Scientist: The starting design is a 77-residue minibinder against a bacterial HTH cro/C1-type domain-containing protein.

Target sequence: MAYTLNMTPTALKTWRKRNSYSQGRLAKILGVIPLTVSRWERGVRVIPSFLHLALRCLELEGGELKARVRKRKRR

Starting binder: SMEEQLENIPLNVFRRLVAVLFNSDLSKEEKRKKADEIFDEGQKELEKVAKGDAEKLGISEKVLKDLKSYVDEVLSQ

Computed backbone of the complex, before any changes:
């Protein structure tokens, strides 16, 4: 398969720490409770197949997801 | 390529969903309605691009299914 759907708990934890996010801050950015991020990292809850896309967006957009739809005022 | 498109469609769906979910001008009902439209459009794009490749379509549809659960979670607090 040319692309990977699932992030592992270890990969998520490594990514989060490398980017200096607490579980609570990452949860807030994603709009979930911190327990959700904790459960993903402990392997208690299956990591959803979109999460790598969310993390990619965070990297590309400087750590923010909100205000992604910019209102083009004029050119 | 088909593989790039099958990855980009769910990425674009995610970006559009986030723009809706975090738009404070929308009610929860409007957010759900807009999210449903985004999912429907994304599914149609996936079906067009996959052209009957059921395995590759299924991989991308799993991403959309997980995004639907995510939307439910965000809107329920």
């Amino acid at each position: 398969m040319a692309y990977t759907l699932n992030m592992t708990p270890t990969a998520l934890k490594t990514w989060r720490k490398r980017n200096s996010y607490s579980q609570g801050r990452l949860a807030k950015i994603l709009g979930v409770i911190p327990l959700t991020v904790s459960r993903w990292e402990r392997g208690v809850r299956v990591i959803p197949s979109f999460l790598h896309l969310a993390l990619r967006c965070l990297e590309l957009e400087g750590g923010e997801l909100k205000a992604r739809v910019r209102k083009r005022k004029r050119r | 390529s088909m593989e790039e498109q099958l990855e980009n469609i769910p990425l674009n769906v995610f970006r559009r969903l986030v723009a809706v979910l975090f738009n404070s001008d929308l009610s929860k009902e409007e957010k759900r309605k807009k999210a449903d439209e985004i999912f429907d459009e994304g599914q149609k794009e996936l079906e067009k691009v996959a052209k009957g490749d059921a395995e590759k379509l299924g991989i991308s549809e799993k991403v959309l299914k997980d995004l639907k659960s995510y939307v439910d979670e965000v809107l329920s607090q």

How does it sit?

Colleague: All structures and binding outcomes here are computed, not measured. From the binder's first helix, Leu11, Phe14 and Arg15 cover the target's Leu53 to Cys57 stretch. From its third, Val63, Asp66, Leu67 and Tyr70 surround target Phe50, while Glu73 pairs with target Arg45. This design is our first reference, and any candidate predicted to beat the reference takes its place.

Scientist: Tell me plainly whether E7V/L67W helps or harms binding.

Colleague: It harms predicted binding badly. In the binder's first helix, Glu7 only grazes target Tyr3, while Leu67 rests against target Phe50. Tryptophan may crowd that spot, but the candidate has no reliable placement to inspect.

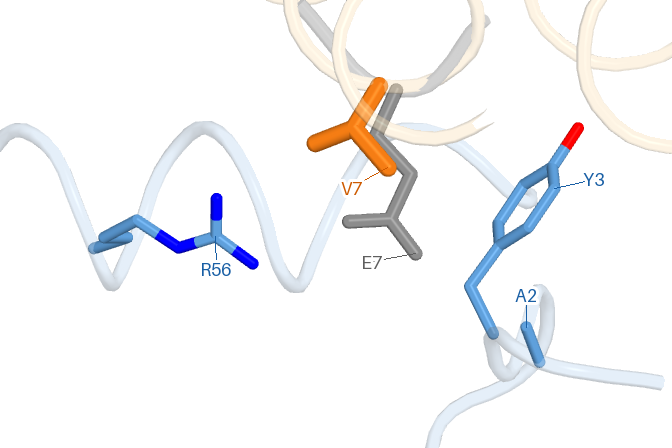
E7V overlaid on the earlier pose near target Ala2, Tyr3 and Arg56, with the old side chain gray, the new orange and target residues blue. Each close-up shows one of several predicted models, with close polar atoms joined by dashes; the text counts only contacts that most of the models share.

Scientist: Is it correct that E7L/Y70F outperforms the reference?

Colleague: Incorrect; it is predicted to underperform by far, with no trustworthy pose. Phenylalanine lacks the hydroxyl that binder Tyr70 can offer in its hydrogen bond to the backbone of target Leu30. That may matter, though Glu7 also loses its charge.

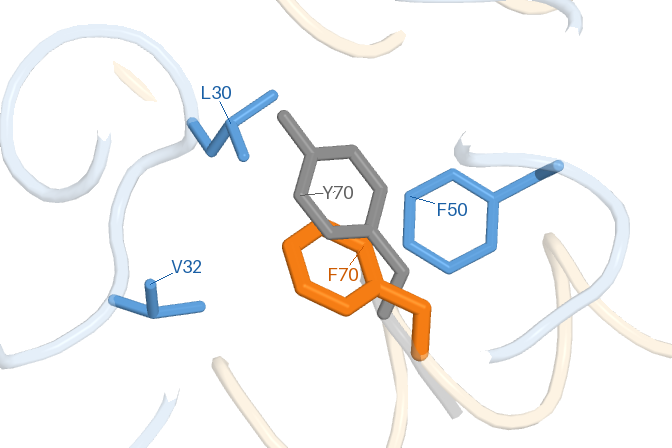
Y70F with target Leu30, Val32 and Phe50.

Scientist: Does V74Y make the binder stick better?

Colleague: No, predicted binding is much worse. Binder Val74, late in the third helix, just brushes target Leu30 and Gly31. The candidate cannot be placed with confidence, so I can only infer that a large ring lacks room there.

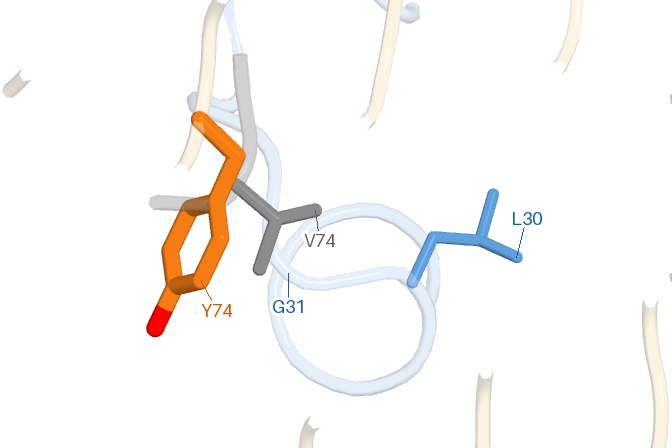
V74Y overlaid on the earlier pose, beside target Leu30 and Gly31.

Scientist: Is D66P/E73Y going to bind worse?

Colleague: Yes, far worse in the prediction, with no dependable pose. Binder Asp66 hydrogen-bonds to target Ser49, and Glu73 engages target Thr36 and Arg45. Proline tends to disrupt helices and tyrosine cannot form the salt bridge, so either could be responsible.

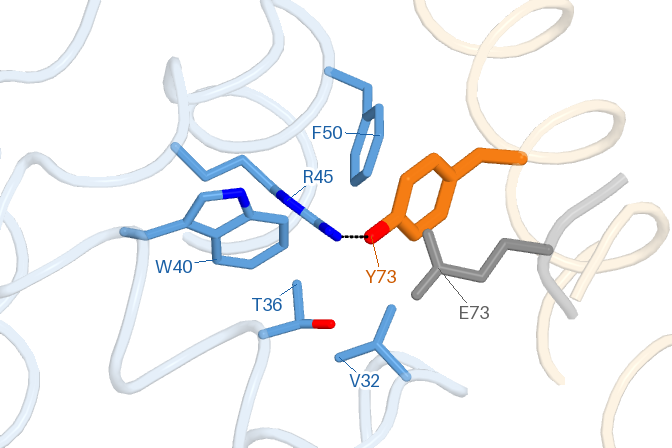
E73Y with target Val32, Thr36, Trp40, Arg45 and Phe50.

Scientist: Is E3N/V63I predicted to be the better binder?

Colleague: Yes, predicted better, and it becomes the reference. Binder position 3 has no lasting target contact either way. Val63 touches target Phe50, whereas Ile63 also reaches Ser49 and Leu53, although binder Phe22 loses target Lys66. The extra carbon plausibly fills space, but neither replacement appears alone.

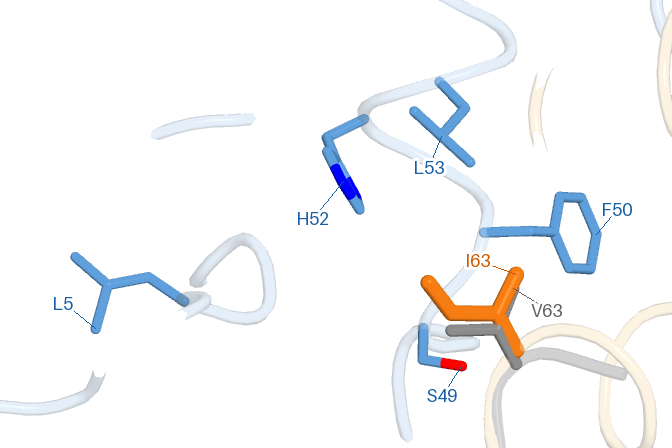
V63I with target Leu5, Ser49, Phe50, His52 and Leu53.

Scientist: Does L6F/D66G help or harm?

Colleague: It does great harm in the prediction. Binder Phe6 loses leucine's faint contact with target Tyr3. Gly66 gives up the Ser49 hydrogen bonds, and binder Ile63 slips off Ser49 and Phe50. New contacts along the first helix apparently cannot compensate.

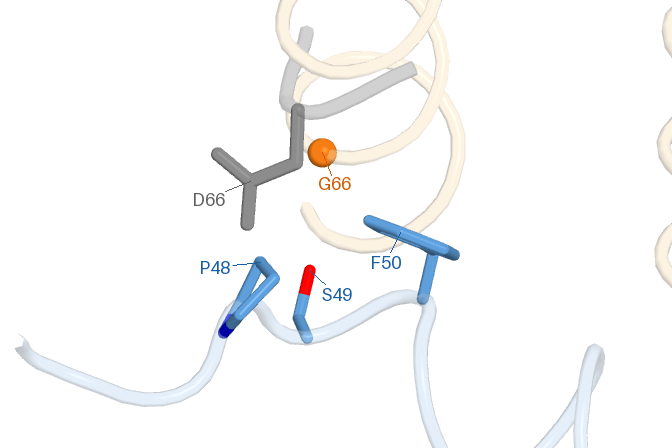
D66G with target Pro48, Ser49 and Phe50.

Scientist: Would I be correct that K56Y/Q77W beats the reference?

Colleague: Incorrect; it is predicted to bind worse. Binder Lys56 lies against target Tyr3, and the terminal Gln77 skims the target's Gly31 to Ile33 loop. Neither aromatic replacement holds a contact, so the added bulk seems to buy nothing.

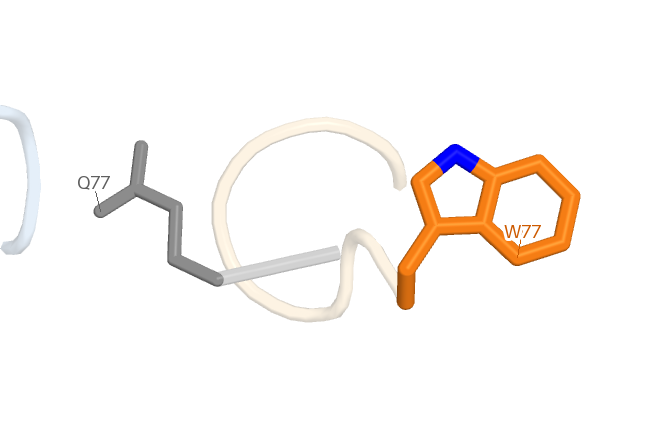
Q77W with the old binder overlaid on the new pose and no target residue near enough to draw.

Scientist: Does L67H/Q77Y improve the binder's grip?

Colleague: No, predicted binding drops sharply, and the placement is uncertain. Histidine puts a polar ring where binder Leu67 meets target Phe50, probably a poor match, though the terminal tyrosine may contribute.

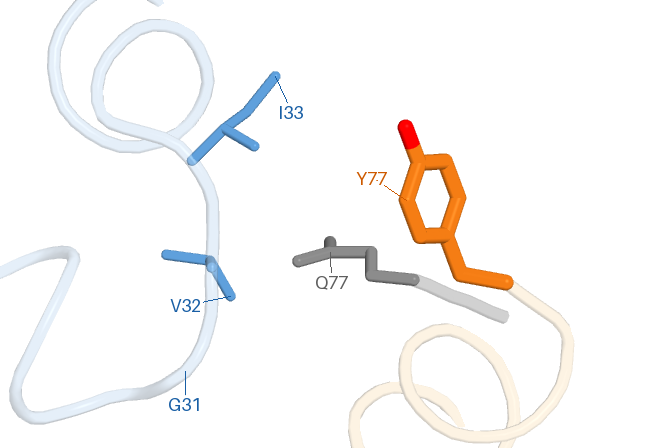
Q77Y overlaid on the earlier pose, beside target Gly31, Val32 and Ile33.

Scientist: Will I59W/K62E/E73Q bind worse?

Colleague: Yes, it is predicted far worse, without a credible pose. In the reference, binder Ile59 touches target Tyr3, Lys62 has a backbone hydrogen bond with Ser49, and Glu73 pairs with Arg45. Added bulk, a reversed charge and a lost charge arrive together, so I cannot separate them.

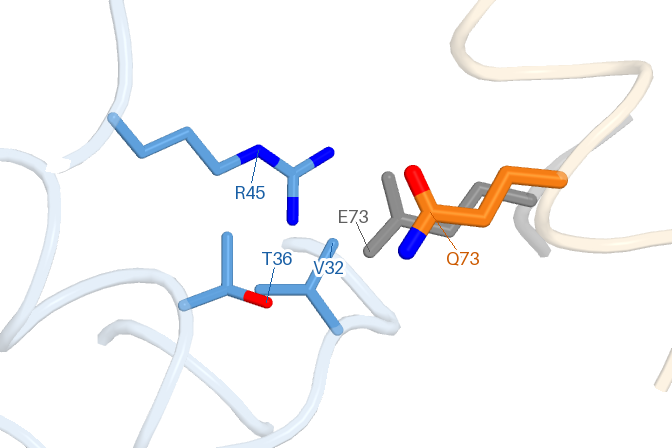
E73Q overlaid on the earlier pose, near target Val32, Thr36 and Arg45.

Scientist: Is F22R predicted to be the better binder?

Colleague: No, predicted much worse. Binder Phe22, late in the first helix, leans on target Gly31. Arginine instead hydrogen-bonds to the backbone of Ile29, while binder Ile59 trades target Tyr3 for Leu5. Perhaps a long, charged side chain suits this edge poorly; a new hydrogen bond guarantees nothing.

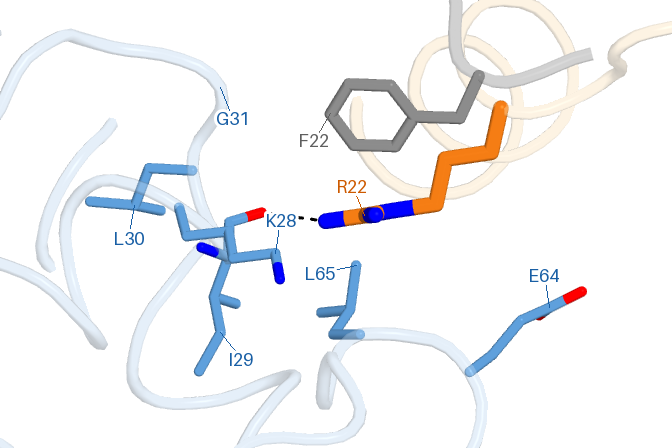
F22R with target Lys28, Ile29, Leu30, Gly31, Glu64 and Leu65.

Scientist: Plainly, does L11E help or harm?

Colleague: Neither, really, in the prediction, so the reference stays. Binder Leu11 touches target Leu53 and Cys57. Glutamate keeps Leu53, loses Cys57 and forms a salt bridge with Arg56, while binder Gln77 gains a hydrogen bond to the Gly31 backbone. The polar gains may offset the lost packing.

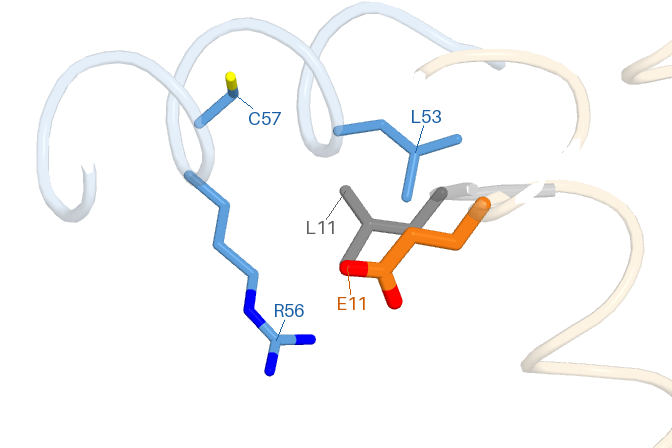
L11E with target Leu53, Arg56 and Cys57.

Scientist: Is it correct to say F14M outperforms the reference?

Colleague: Incorrect; it falls far short in the prediction and finds no convincing pose. Binder Phe14 nestles among target Phe50, Ala54, Cys57 and Leu65. Methionine is also hydrophobic, so this lone replacement suggests that the ring's broad, rigid shape matters.

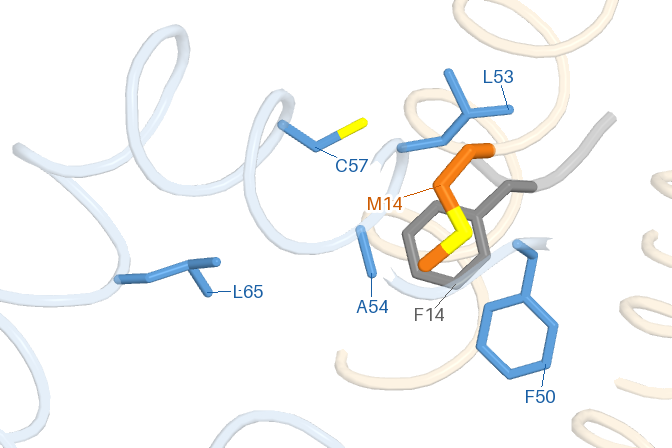
F14M with target Phe50, Leu53, Ala54, Cys57 and Leu65.

Scientist: Does L11F/F22L/I63D make it stick better?

Colleague: No, predicted binding is far poorer, with the pose unresolved. Binder positions 11 and 22 stay hydrophobic but change shape. Asp63 brings a charge to where isoleucine meets target Phe50 and Leu53, which makes it my main suspect, though an unproven one.

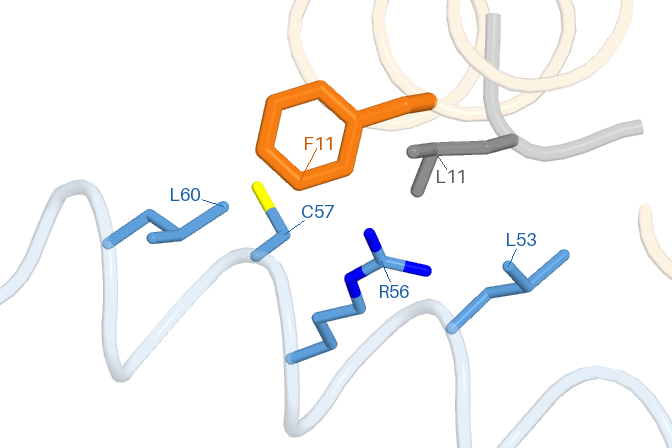
L11F with target Leu53, Arg56, Cys57 and Leu60.

Scientist: Is I63V/L67I/E73Q going to bind worse?

Colleague: Yes, much worse as modelled, with no reliable placement. Both binder side chains beside target Phe50 change shape, and the charge facing Arg45 disappears. The starting design accommodates Val63, so that reversal alone is an unlikely explanation.

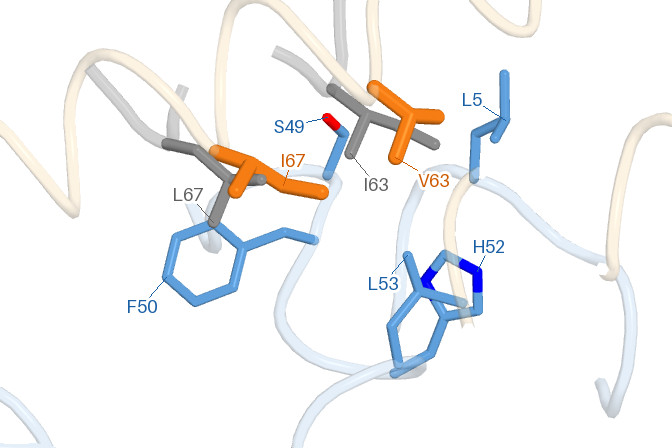
I63V and L67I with target Leu5, Ser49, Phe50, His52 and Leu53.

Scientist: Is F14L/R15E/E73Y predicted to bind better?

Colleague: No, predicted far worse, and its pose is in doubt. The binder loses the Phe14 ring and the charges that pair with target Glu61 and Arg45. Glu15 might even repel Glu61, but no single cause is isolated.

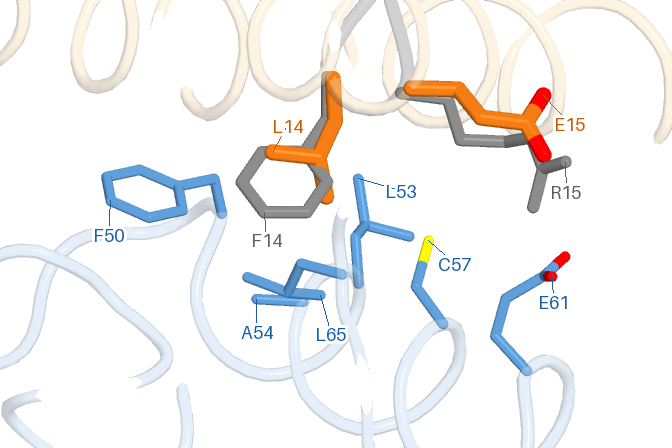
F14L and R15E overlaid on the earlier pose, near target Phe50, Leu53, Ala54, Cys57, Glu61 and Leu65.

Scientist: Tell me whether V18Q/K56L/D66T helps or harms.

Colleague: It harms predicted binding severely. Binder Gln18 swaps a slight contact with target Leu65 for a hydrogen bond to the Ile29 backbone, and Leu56 loses target Tyr3. Thr66 still bonds to Ser49 but loses its backbone and Pro48. The binder shifts and Phe14 leaves target Phe50, which may outweigh the new contacts made by Pro10 and Leu11.

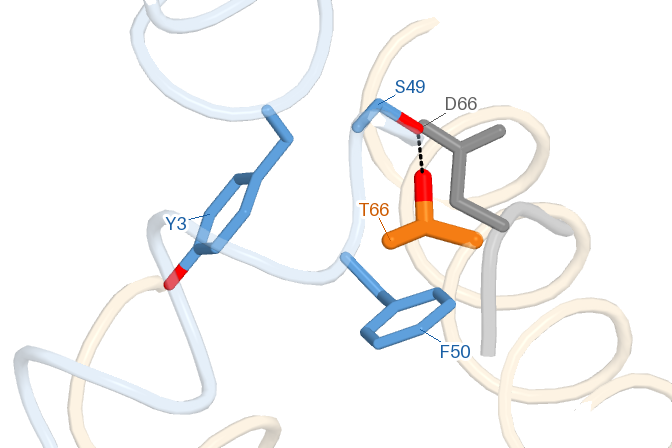
D66T with the old binder overlaid on the new pose, near target Tyr3, Ser49 and Phe50.

Scientist: Is it correct that L11M outperforms the reference?

Colleague: Correct; it is predicted better and becomes the reference. Binder Met11 keeps target Leu53 and Cys57 and also lies along Arg56. Elsewhere, binder Gln77 bonds to the Gly31 backbone and Arg15 loses Cys57. Methionine's flexible chain seems to reach Arg56 without giving up packing, as glutamate does.

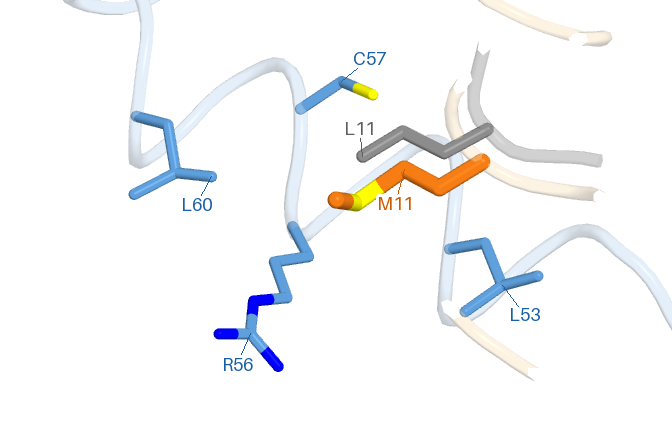
L11M with target Leu53, Arg56, Cys57 and Leu60.

Scientist: Does P10L/F22H/Y70W make the binder stick better?

Colleague: Yes, predicted binding improves, and these replacements are kept. Binder Leu10 touches target Leu53 as proline does, and may favor the helix. His22 moves from target Gly31 to Ile29, resting against it and bonding to its backbone. Trp70 loses Val32 but keeps Phe50 and the Leu30 backbone bond, presumably through its ring NH. Binder Asn3 and Leu6 now meet target Tyr3, and Phe14 reaches Leu30. No replacement can take the credit alone.

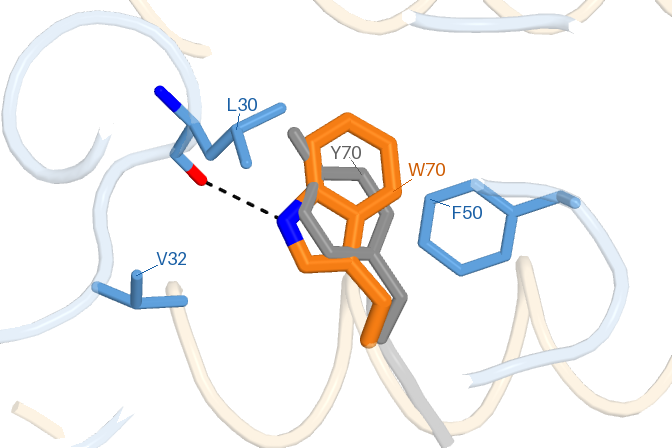
Y70W with target Leu30, Val32 and Phe50.

Scientist: Which design comes out best overall?

Colleague: That one, carrying E3N/P10L/L11M/F22H/V63I/Y70W. It is predicted to bind far better than the start, with a confidently modelled interface.

Final binder: SMNEQLENILMNVFRRLVAVLHNSDLSKEEKRKKADEIFDEGQKELEKVAKGDAEKLGISEKILKDLKSWVDEVLSQ

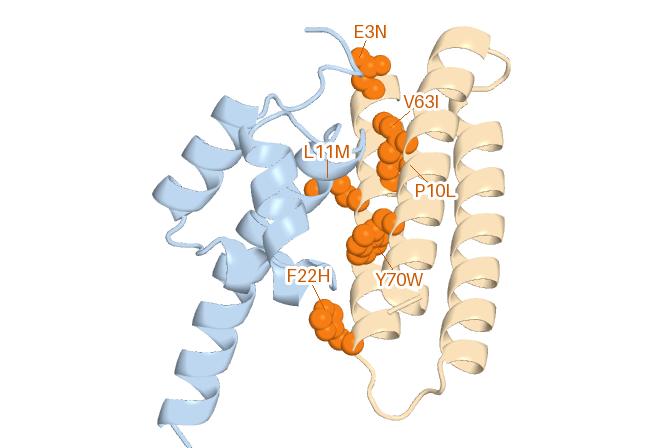
The whole final complex, with the target pale blue, the binder pale orange and side chains differing from the start as orange spheres.

Scientist: So what does this target want from a binder?

Colleague: The predictions favor close hydrophobic cover over target Phe50, Leu53 and Cys57. On the binder, that means phenylalanine at 14, flexible methionine at 11 and, with less direct evidence, leucine at 10 and 67 and isoleucine at 63.

Around that core, they favor keeping binder Asp66 for target Ser49, Glu73 for Arg45 and Arg15 for Glu61. They also lean toward rings that can donate hydrogen bonds to the target backbone, with Trp70 facing Leu30 and His22 facing Ile29. These preferences come from combined replacements, so they are tentative.

The clearest things to avoid at binder positions are methionine at 14, arginine at 22 and tyrosine at 74, each predicted to be very costly alone. Polar side chains at 63 or 67, and proline or glycine at 66, look risky too.